# Reviewing a minibinder against an archaeal JAB1/MPN/MOV34 protein

The target was a JAB1/MPN/MOV34 metalloenzyme domain-containing protein from a Thermoprotei archaeon, possibly just one domain of it.

Target sequence: MRSSCTVSTVYSSIILKNIDIPSTLVLRRSTLDELKSIVEKEYPLEICGVLAGKIVDKRAFVEEYKILENILESSTRFWFDERKWMETVCEFKRKGLEYIGLFHSHPDGSVLPSLADRHRMMECPGEIWLILAYSPKKGFDICAWVISDYISSFSKVNLVIT

Starting binder, 85 residues: MAELTPQQEFRARFVTDPEFRRAVAAKLRERFADAPDLADEFFELFGVPPDDDDPDGAAILNSNPSELEDNFQIIYKFFVRLPAR

Structure prediction before any mutation:
């Protein structure tokens, strides 16, 4: 009997490893200000996009973002063209940036993920979703979310502005 | 006897089943039929082997484990996000 335990151990440590869940999302003040301006300018249209940067010790430092076209004709849902998403992910990978997650705006002013958001979040545990809530009556608010497993609950991510 | 998560199951199949790797690649190429170089670039950047001669995934497992895990997360995300079916 060969030592399949050694190969099995490496296989288990790589293949069966649980998803690392970031605990913190770090945004520069300048990035936040840029996003606020875009959200206010595009209101009441939902905007969306991709966050990329570096993840160190479960802290996700946003270094770049890219706006993606919201392809849905709905004030309560968003989604993007997967081709454009893949192009963007490849662009960030070429720059040596790590994928952090998604952002989108909520023109109803709520930072809570919608039902449709939650369905998408359950597909990809560990992906951070940054919600930029704005309406003229409620003003601007921001919250980051993640699902840590394949159940329907979601958790806040600690948001740090630097 | 822990039940595998969908992502763990994807990783195991992707590493050990060349037919599954080809099916994933075919699905991506179909989605990007008018931009086949994009699918190729995606596979190249994220370390998807084009060759089906490695049924145990030895070439994949010999890669940098940290980058491999990050790459699988992206491959998995794209796989589950292909259009509503």
């Amino acid at each position: 009997m060969r030592s399949s335990c050694t190969v099995s151990t490496v296989y288990s440590s790589i293949i069966l490893k649980n998803i690392d869940i970031p605990s913190t999302l770090v945004l520069r003040r300048s990035t936040l200000d840029e996003l606020k301006s875009i959200v206010e300018k595009e209101y009441p249209l939902e905007i969306c996009g991709v966050l990329a940067g570096k993840i160190v010790d479960k802290r996700a430092f946003v270094e770049e973002y890219k706006i993606l076209e919201n392809i849905l004709e709905s004030s309560t849902r968003f989604w993007f063209d997967e081709r454009k998403w893949m192009e963007t992910v490849c662009e960030f990978k070429r720059k040596g940036l790590e994928y952090i997650g998604l952002f989108h705006s909520h023109p109803d002013g709520s930072v809570l993920p919608s039902l449709a958001d939650r369905h998408r979040m359950m597909e990809c545990p560990g992906e951070i979703w940054l919600i930029l809530a704005y309406s003229p009556k409620k003003g601007f608010d921001i919250c980051a979310w993640v699902i840590s497993d394949y159940i329907s609950s979601f958790s806040k991510v600690n948001l740090v502005i630097t | 006897m822990a039940e595998l998560t969908p992502q763990q199951e994807f990783r195991a199949r992707f590493v050990t089943d060349p037919e599954f790797r080809r099916a994933v690649a075919a699905k991506l190429r179909e989605r990007f039929a008018d931009a086949p170089d994009l699918a190729d670039e995606f596979f190249e950047l994220f370390g998807v082997p084009p060759d089906d001669d490695d049924p145990d995934g030895a070439a994949i497992l010999n890669s940098n484990p940290s980058e491999l895990e990050d790459n699988f997360q992206i491959i998995y995300k794209f796989f589950v996000r292909l259009p509503a079916r």

The site spanned two neighboring patches of the target. One ran from Ile14 to Ile19. The other centered on a helix with nonpolar Trp85, Met86, Val89 and Cys90 among charged Glu82, Arg83, Lys93 and Arg94, with Tyr99 and Glu127 nearby.

All structures and outcomes here were predicted by computation, and none was measured. Each variant was made from the running best, initially the starting binder, and compared with it. Headings name binder residues.

## Aspartate in place of Lys77

This helix 5 variant came out far behind in the prediction. Lysine had lain against the target's Trp85, Tyr99, Cys124 and Glu127. The shorter aspartate lost Tyr99 and brought a negative charge near Glu127, so lost packing and repulsion probably both contributed.

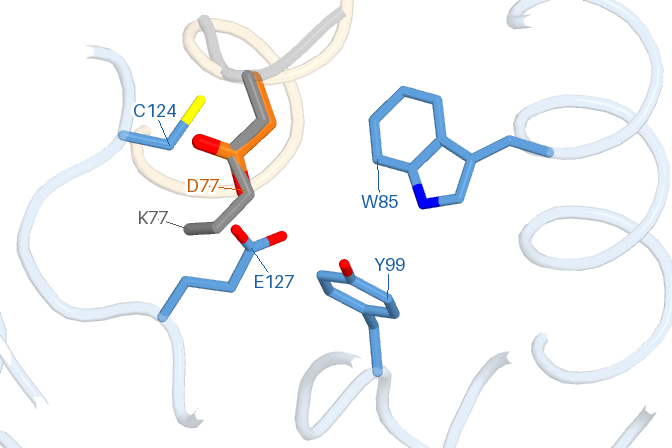
Aspartate in place of Lys77 near target Trp85, Tyr99, Cys124 and Glu127, with the old side chain gray, the new one orange and target residues blue. In every panel, a dashed line is a polar contact in that particular model; the description keeps to bonds found in a majority of the models.

## Threonine in place of Glu41, glutamate in place of Leu45

The calculation disfavored this helix 3 pair. Threonine traded a salt bridge to the target's Arg94 for a hydrogen bond and packing. Leucine had covered target Cys90, Lys93 and Arg94, whereas glutamate touched only Lys93. Either change could have been costly.

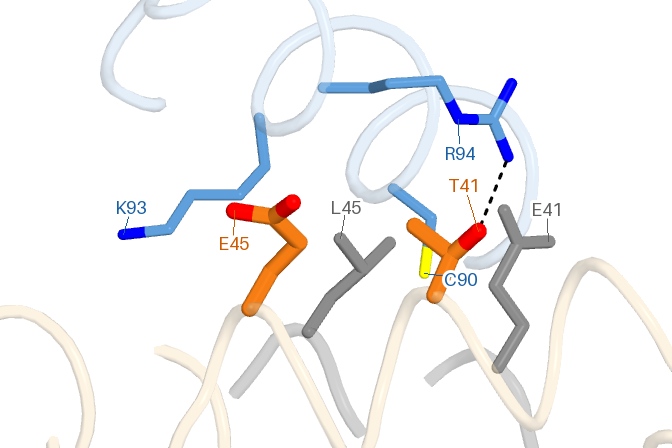
Threonine in place of Glu41 and glutamate in place of Leu45, beside target Cys90, Lys93 and Arg94.

## Tryptophan in place of Arg11, threonine in place of Leu45

Computed binding went down. In helix 1, tryptophan packed against the target's Ile14 and Ile15 but lacked arginine's hydrogen bond to the backbone of target Lys17. The small threonine no longer reached target Arg94. The two effects could not be separated.

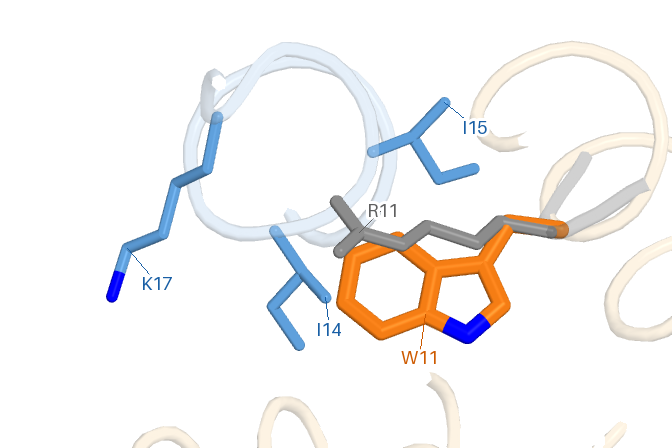
Tryptophan in place of Arg11, with target Ile14, Ile15 and Lys17.

## Proline in place of Ala12, methionine in place of Leu45

This variant ranked lower, although both new residues kept their predecessors' target partners. Proline cannot donate a backbone hydrogen bond and may have strained helix 1, where nearby Gln8 lost its hold on target Leu16. Methionine's flexibility might also have carried a cost.

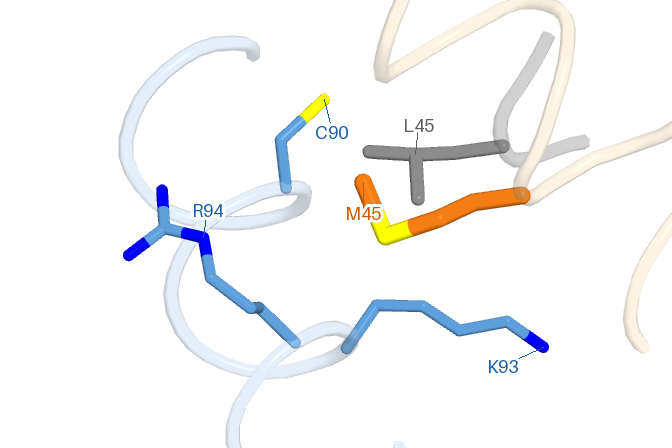
Methionine in place of Leu45, with target Cys90, Lys93 and Arg94.

## Phenylalanine in place of both Ile74 and Tyr76

These helix 5 substitutions were computed to be strongly unfavorable. Phe74 kept the target's Tyr99 and added its Val89, while position 76 only grazed the target with either ring. Crowding at 74 was conceivable, but the contacts did not explain the drop.

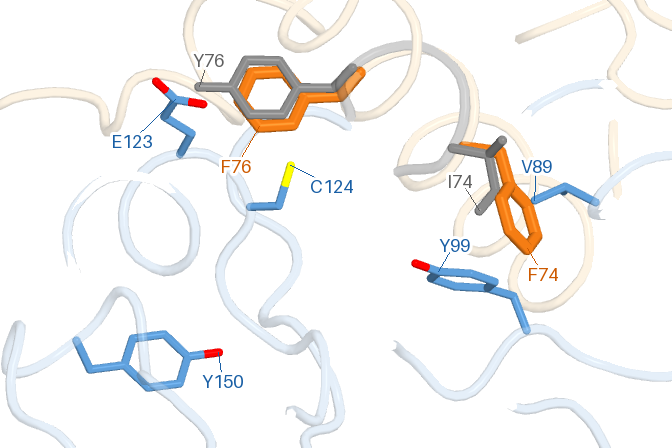
Phenylalanine in place of Ile74 and Tyr76, near target Val89, Tyr99, Glu123 and Tyr150.

## Phenylalanine in place of Arg31

The ranking stayed about level, and the running best was retained. This helix 2 position exchanged a salt bridge with the target's Glu82 for packing against the same residue, suggesting that the charge pair was replaceable.

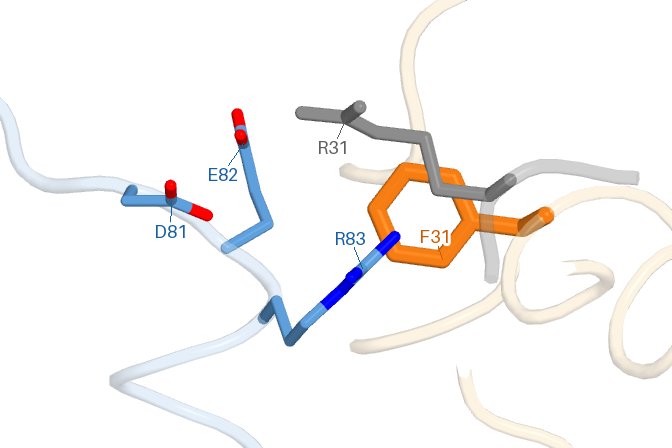
Phenylalanine in place of Arg31, beside target Asp81, Glu82 and Arg83.

## Arginine in place of Phe78

Computed binding fell sharply. The helix 5 phenylalanine had rested on the target's Trp85 and Met86. Arginine kept Trp85 but left Met86 for Trp79 and a salt bridge with Glu127. The binder shifted and lost some helix 1 contacts. The new charge pair apparently could not replace an aromatic ring on this nonpolar surface.

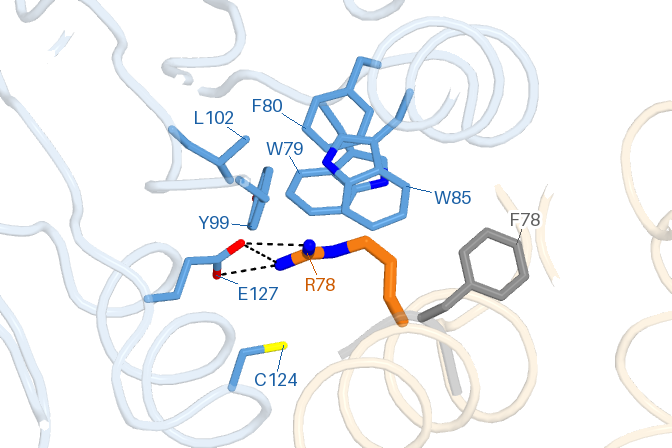
Arginine in place of Phe78, among target residues including Trp79, Trp85 and Glu127.

## Arginine in place of Lys27

This helix 2 variant came out ahead in the prediction and became the running best. Neither side chain touched the target consistently, so the contacts offered no explanation. An effect within the binder's own fold was possible.

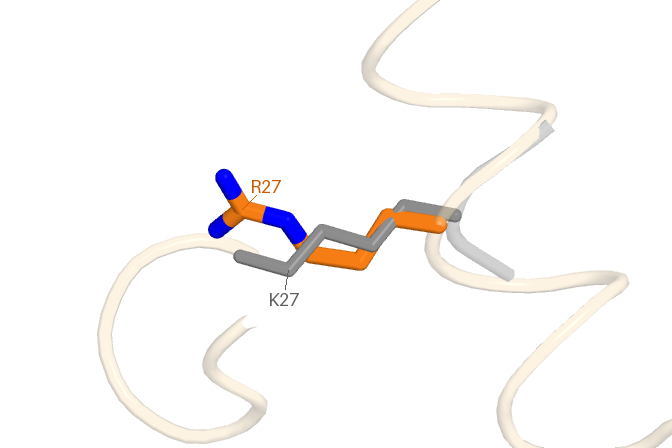
Arginine in place of Lys27, with no target residue close enough to be drawn.

## Arginine in place of Ala39, aspartate in place of Glu41

The pair ranked far lower. In helix 3, position 39 made no lasting target contact, and aspartate preserved the salt bridge to target Arg94. Farther away, binder Gln8 and Arg11 lost hydrogen bonds to the target backbone. The shorter acid may have pulled the binder out of position, but neither substitution was tested alone.

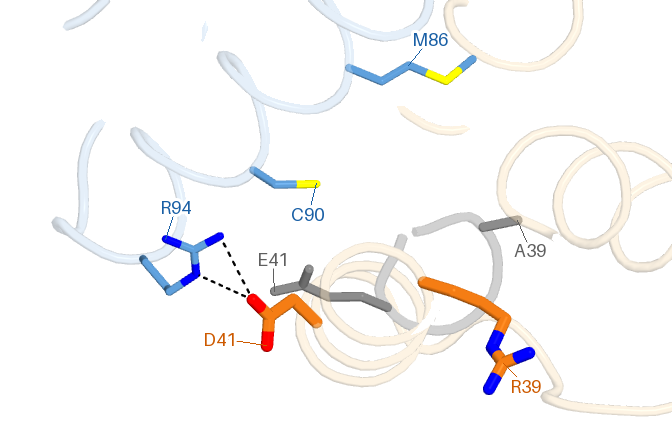
Aspartate in place of Glu41 and arginine in place of Ala39, with target Met86, Cys90 and Arg94.

## Glutamate in place of Phe32, aspartate in place of Glu69

The calculation strongly disfavored this variant. Phe32, in a loop, had covered the target's Glu82, Arg83 and Met86, while glutamate touched only Arg83. In helix 5, aspartate kept the salt bridge to target Lys17. Lost nonpolar cover was the likelier cause, though binder Arg11 also lost hydrogen bonds.

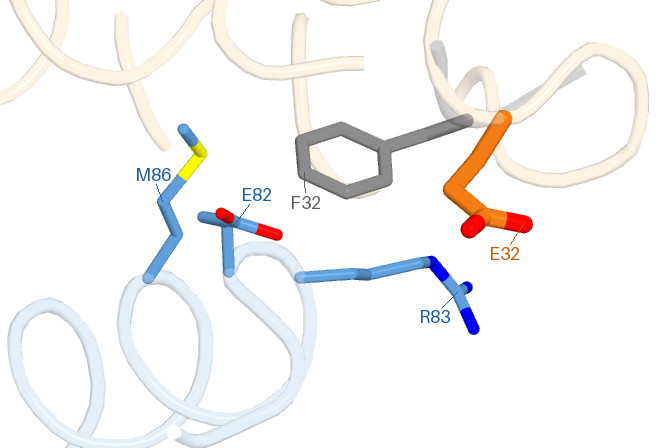
Glutamate in place of Phe32, with target Glu82, Arg83 and Met86.

## Leucine in place of Gln8, aspartate in place of Glu67

This combination came out behind in the prediction. Gln8 had hydrogen-bonded to the target's Leu16 backbone and Asn18, which leucine's side chain could not do. In helix 5, the shorter aspartate gave up a salt bridge to target Lys93. Either polar loss could have mattered.

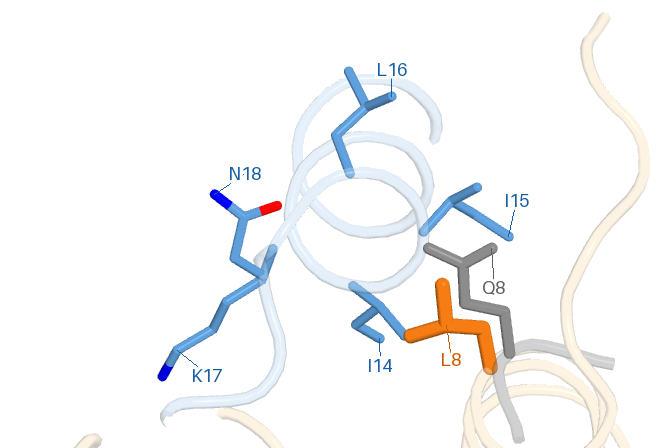
Leucine in place of Gln8, beside the target stretch from Ile14 to Asn18.

## Serine in place of Ala59, valine in place of Glu69

Computed binding went up, and both substitutions joined Arg27 in the running best. Position 59, in helix 4, had no persistent target contact before or after. Valine gave up the salt bridge to target Lys17 but packed against both that residue and Ile14. Binder Gln7 and Gln73 also gained contacts. Nonpolar packing may have suited this spot better, although serine's share was unknown.

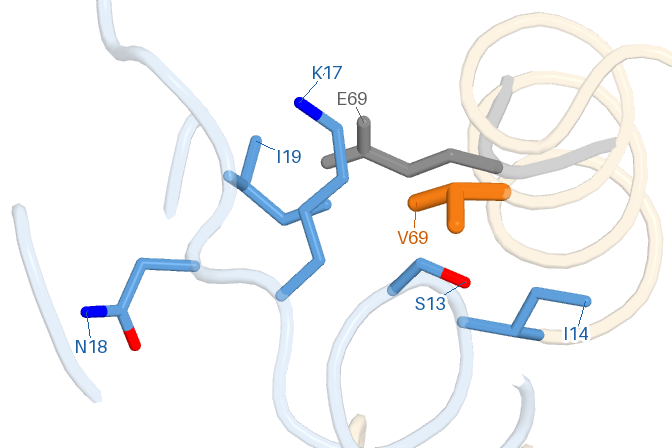
Valine in place of Glu69, near target Ile14, Lys17 and Ile19.

## Glutamate in place of Leu45

On its own, this substitution was computed to be highly unfavorable. Glutamate again touched only the target's Lys93, abandoning Cys90 and Arg94, and binder Leu38 lost packing too. Despite their positive tips, the target's lysine and arginine seemed to offer mainly their hydrocarbon stems here.

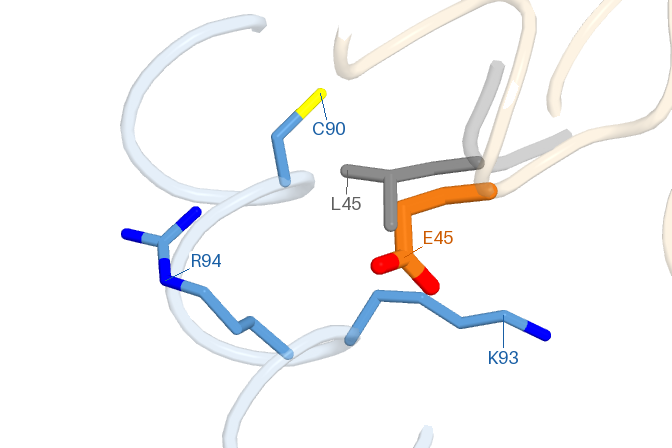
Glutamate in place of Leu45, with target Cys90, Lys93 and Arg94.

## Leucine in place of Ala12, aspartate in place of Asn71

The variant ranked lower. Leucine touched target Ile15 just as alanine had, and in helix 5 aspartate turned a hydrogen bond with target Lys93 into a salt bridge. Binder Val80 lost contact with target Glu123, but the contacts gave no clear cause.

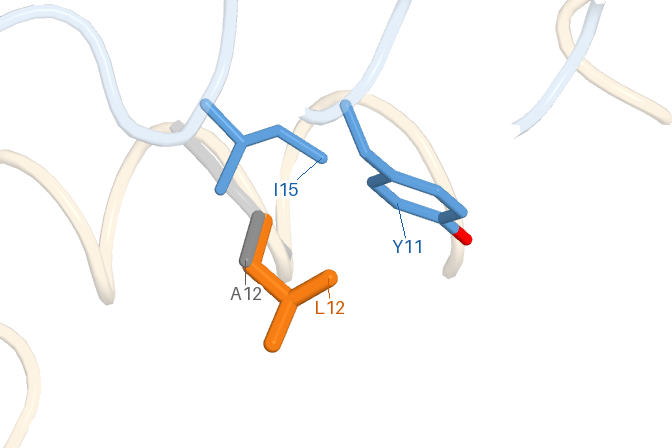
Leucine in place of Ala12, with target Tyr11 and Ile15.

## Histidine in place of Ile60

Computed binding was essentially unchanged, and the substitution was not kept. Isoleucine had brushed the target's Ile14 and histidine brushed its Tyr11, consistent with a peripheral position in helix 4.

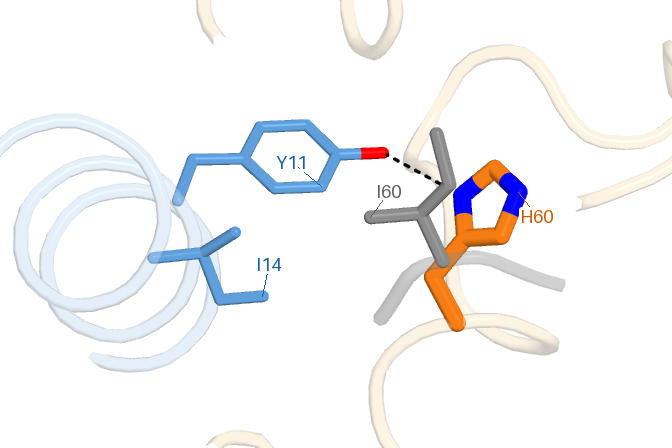
Histidine in place of Ile60, near target Tyr11 and Ile14.

## Alanine in place of Asp40

This helix 3 substitution was disfavored by the calculation. Neither residue held a target contact, which left the result unexplained by the interface.

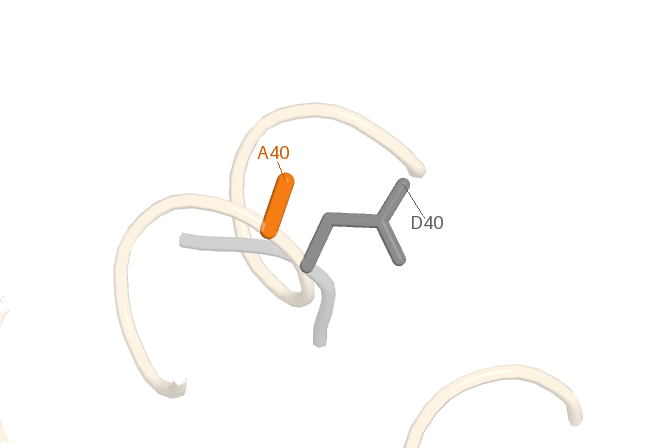
Alanine in place of Asp40, with no target residue near enough to be drawn.

## Alanine in place of Lys77

Alanine came out behind in the prediction. It kept the target's Trp85 and Cys124 but, like aspartate earlier, lost Tyr99. The milder penalty, though on a different background, suggested that lysine's length helped and that a negative charge added further harm.

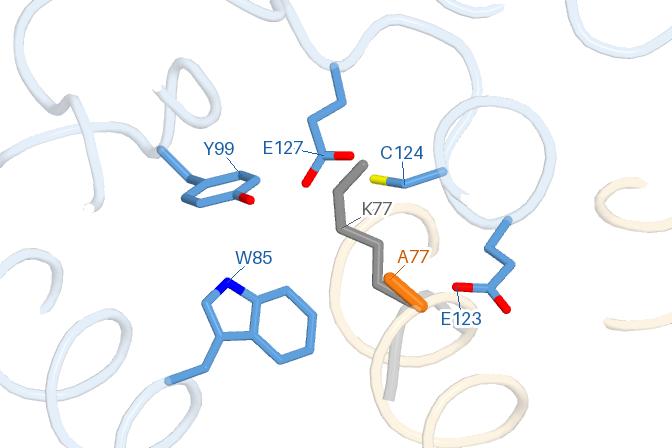
Alanine in place of Lys77, among target residues including Trp85, Tyr99 and Cys124.

## Glutamate in place of Leu45, valine in place of Leu82

This pair ranked far lower. Valine, in a loop, preserved packing against the target's Glu82. Glutamate gained a backbone hydrogen bond to target Lys93 but again lost Cys90 and Arg94. Its large penalty when tested alone made it the probable cause.

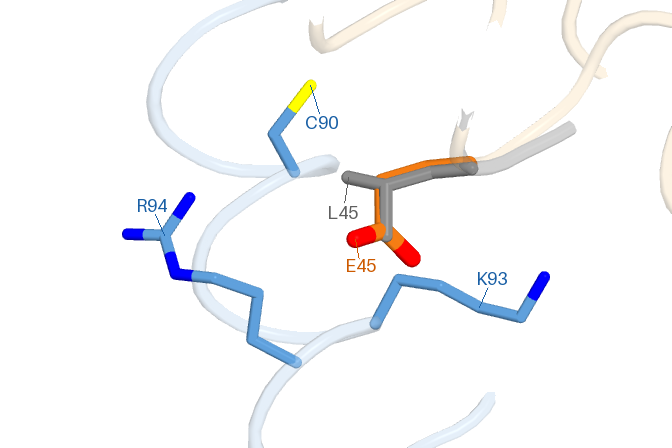
Glutamate in place of Leu45, beside target Cys90, Lys93 and Arg94.

## The final design

The overall best carried arginine in place of Lys27, serine in place of Ala59 and valine in place of Glu69. It ranked far higher than the starting binder, with a confidently predicted interface.

Final sequence: MAELTPQQEFRARFVTDPEFRRAVAARLRERFADAPDLADEFFELFGVPPDDDDPDGASILNSNPSELVDNFQIIYKFFVRLPAR

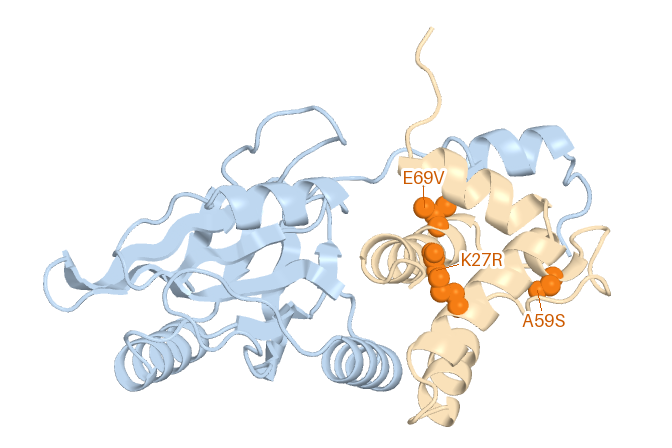
The final complex, with the target pale blue, the binder pale orange and side chains that differ from the start shown as orange spheres.

## What the target wanted from a binder

The predictions favored nonpolar cover along the target helix from Trp85 to Arg94. The clearest cases were the binder's aromatic Phe78 on target Trp85 and Met86, and its Leu45 across target Cys90, Lys93 and Arg94. Binder position 77 did best with lysine, long enough to reach target Tyr99.

Paired substitutions gave weaker support for an aromatic ring at binder position 32 and for hydrogen bonds from binder Gln8 and Arg11 to the target backbone around Leu16 and Lys17. Valine at 69, against target Ile14 and Lys17, was favored together with Ser59. Binder Arg27 and Asp40 were preferred without steady target contacts, while positions 31 and 60 each tolerated the one replacement tried.

The calculations argued against glutamate at binder position 45, arginine at 78, and short or acidic side chains at 77. Variants that gained a salt bridge still ranked lower, so the predictions favored preserving nonpolar packing and hydrogen bonds to the target backbone over adding charge pairs.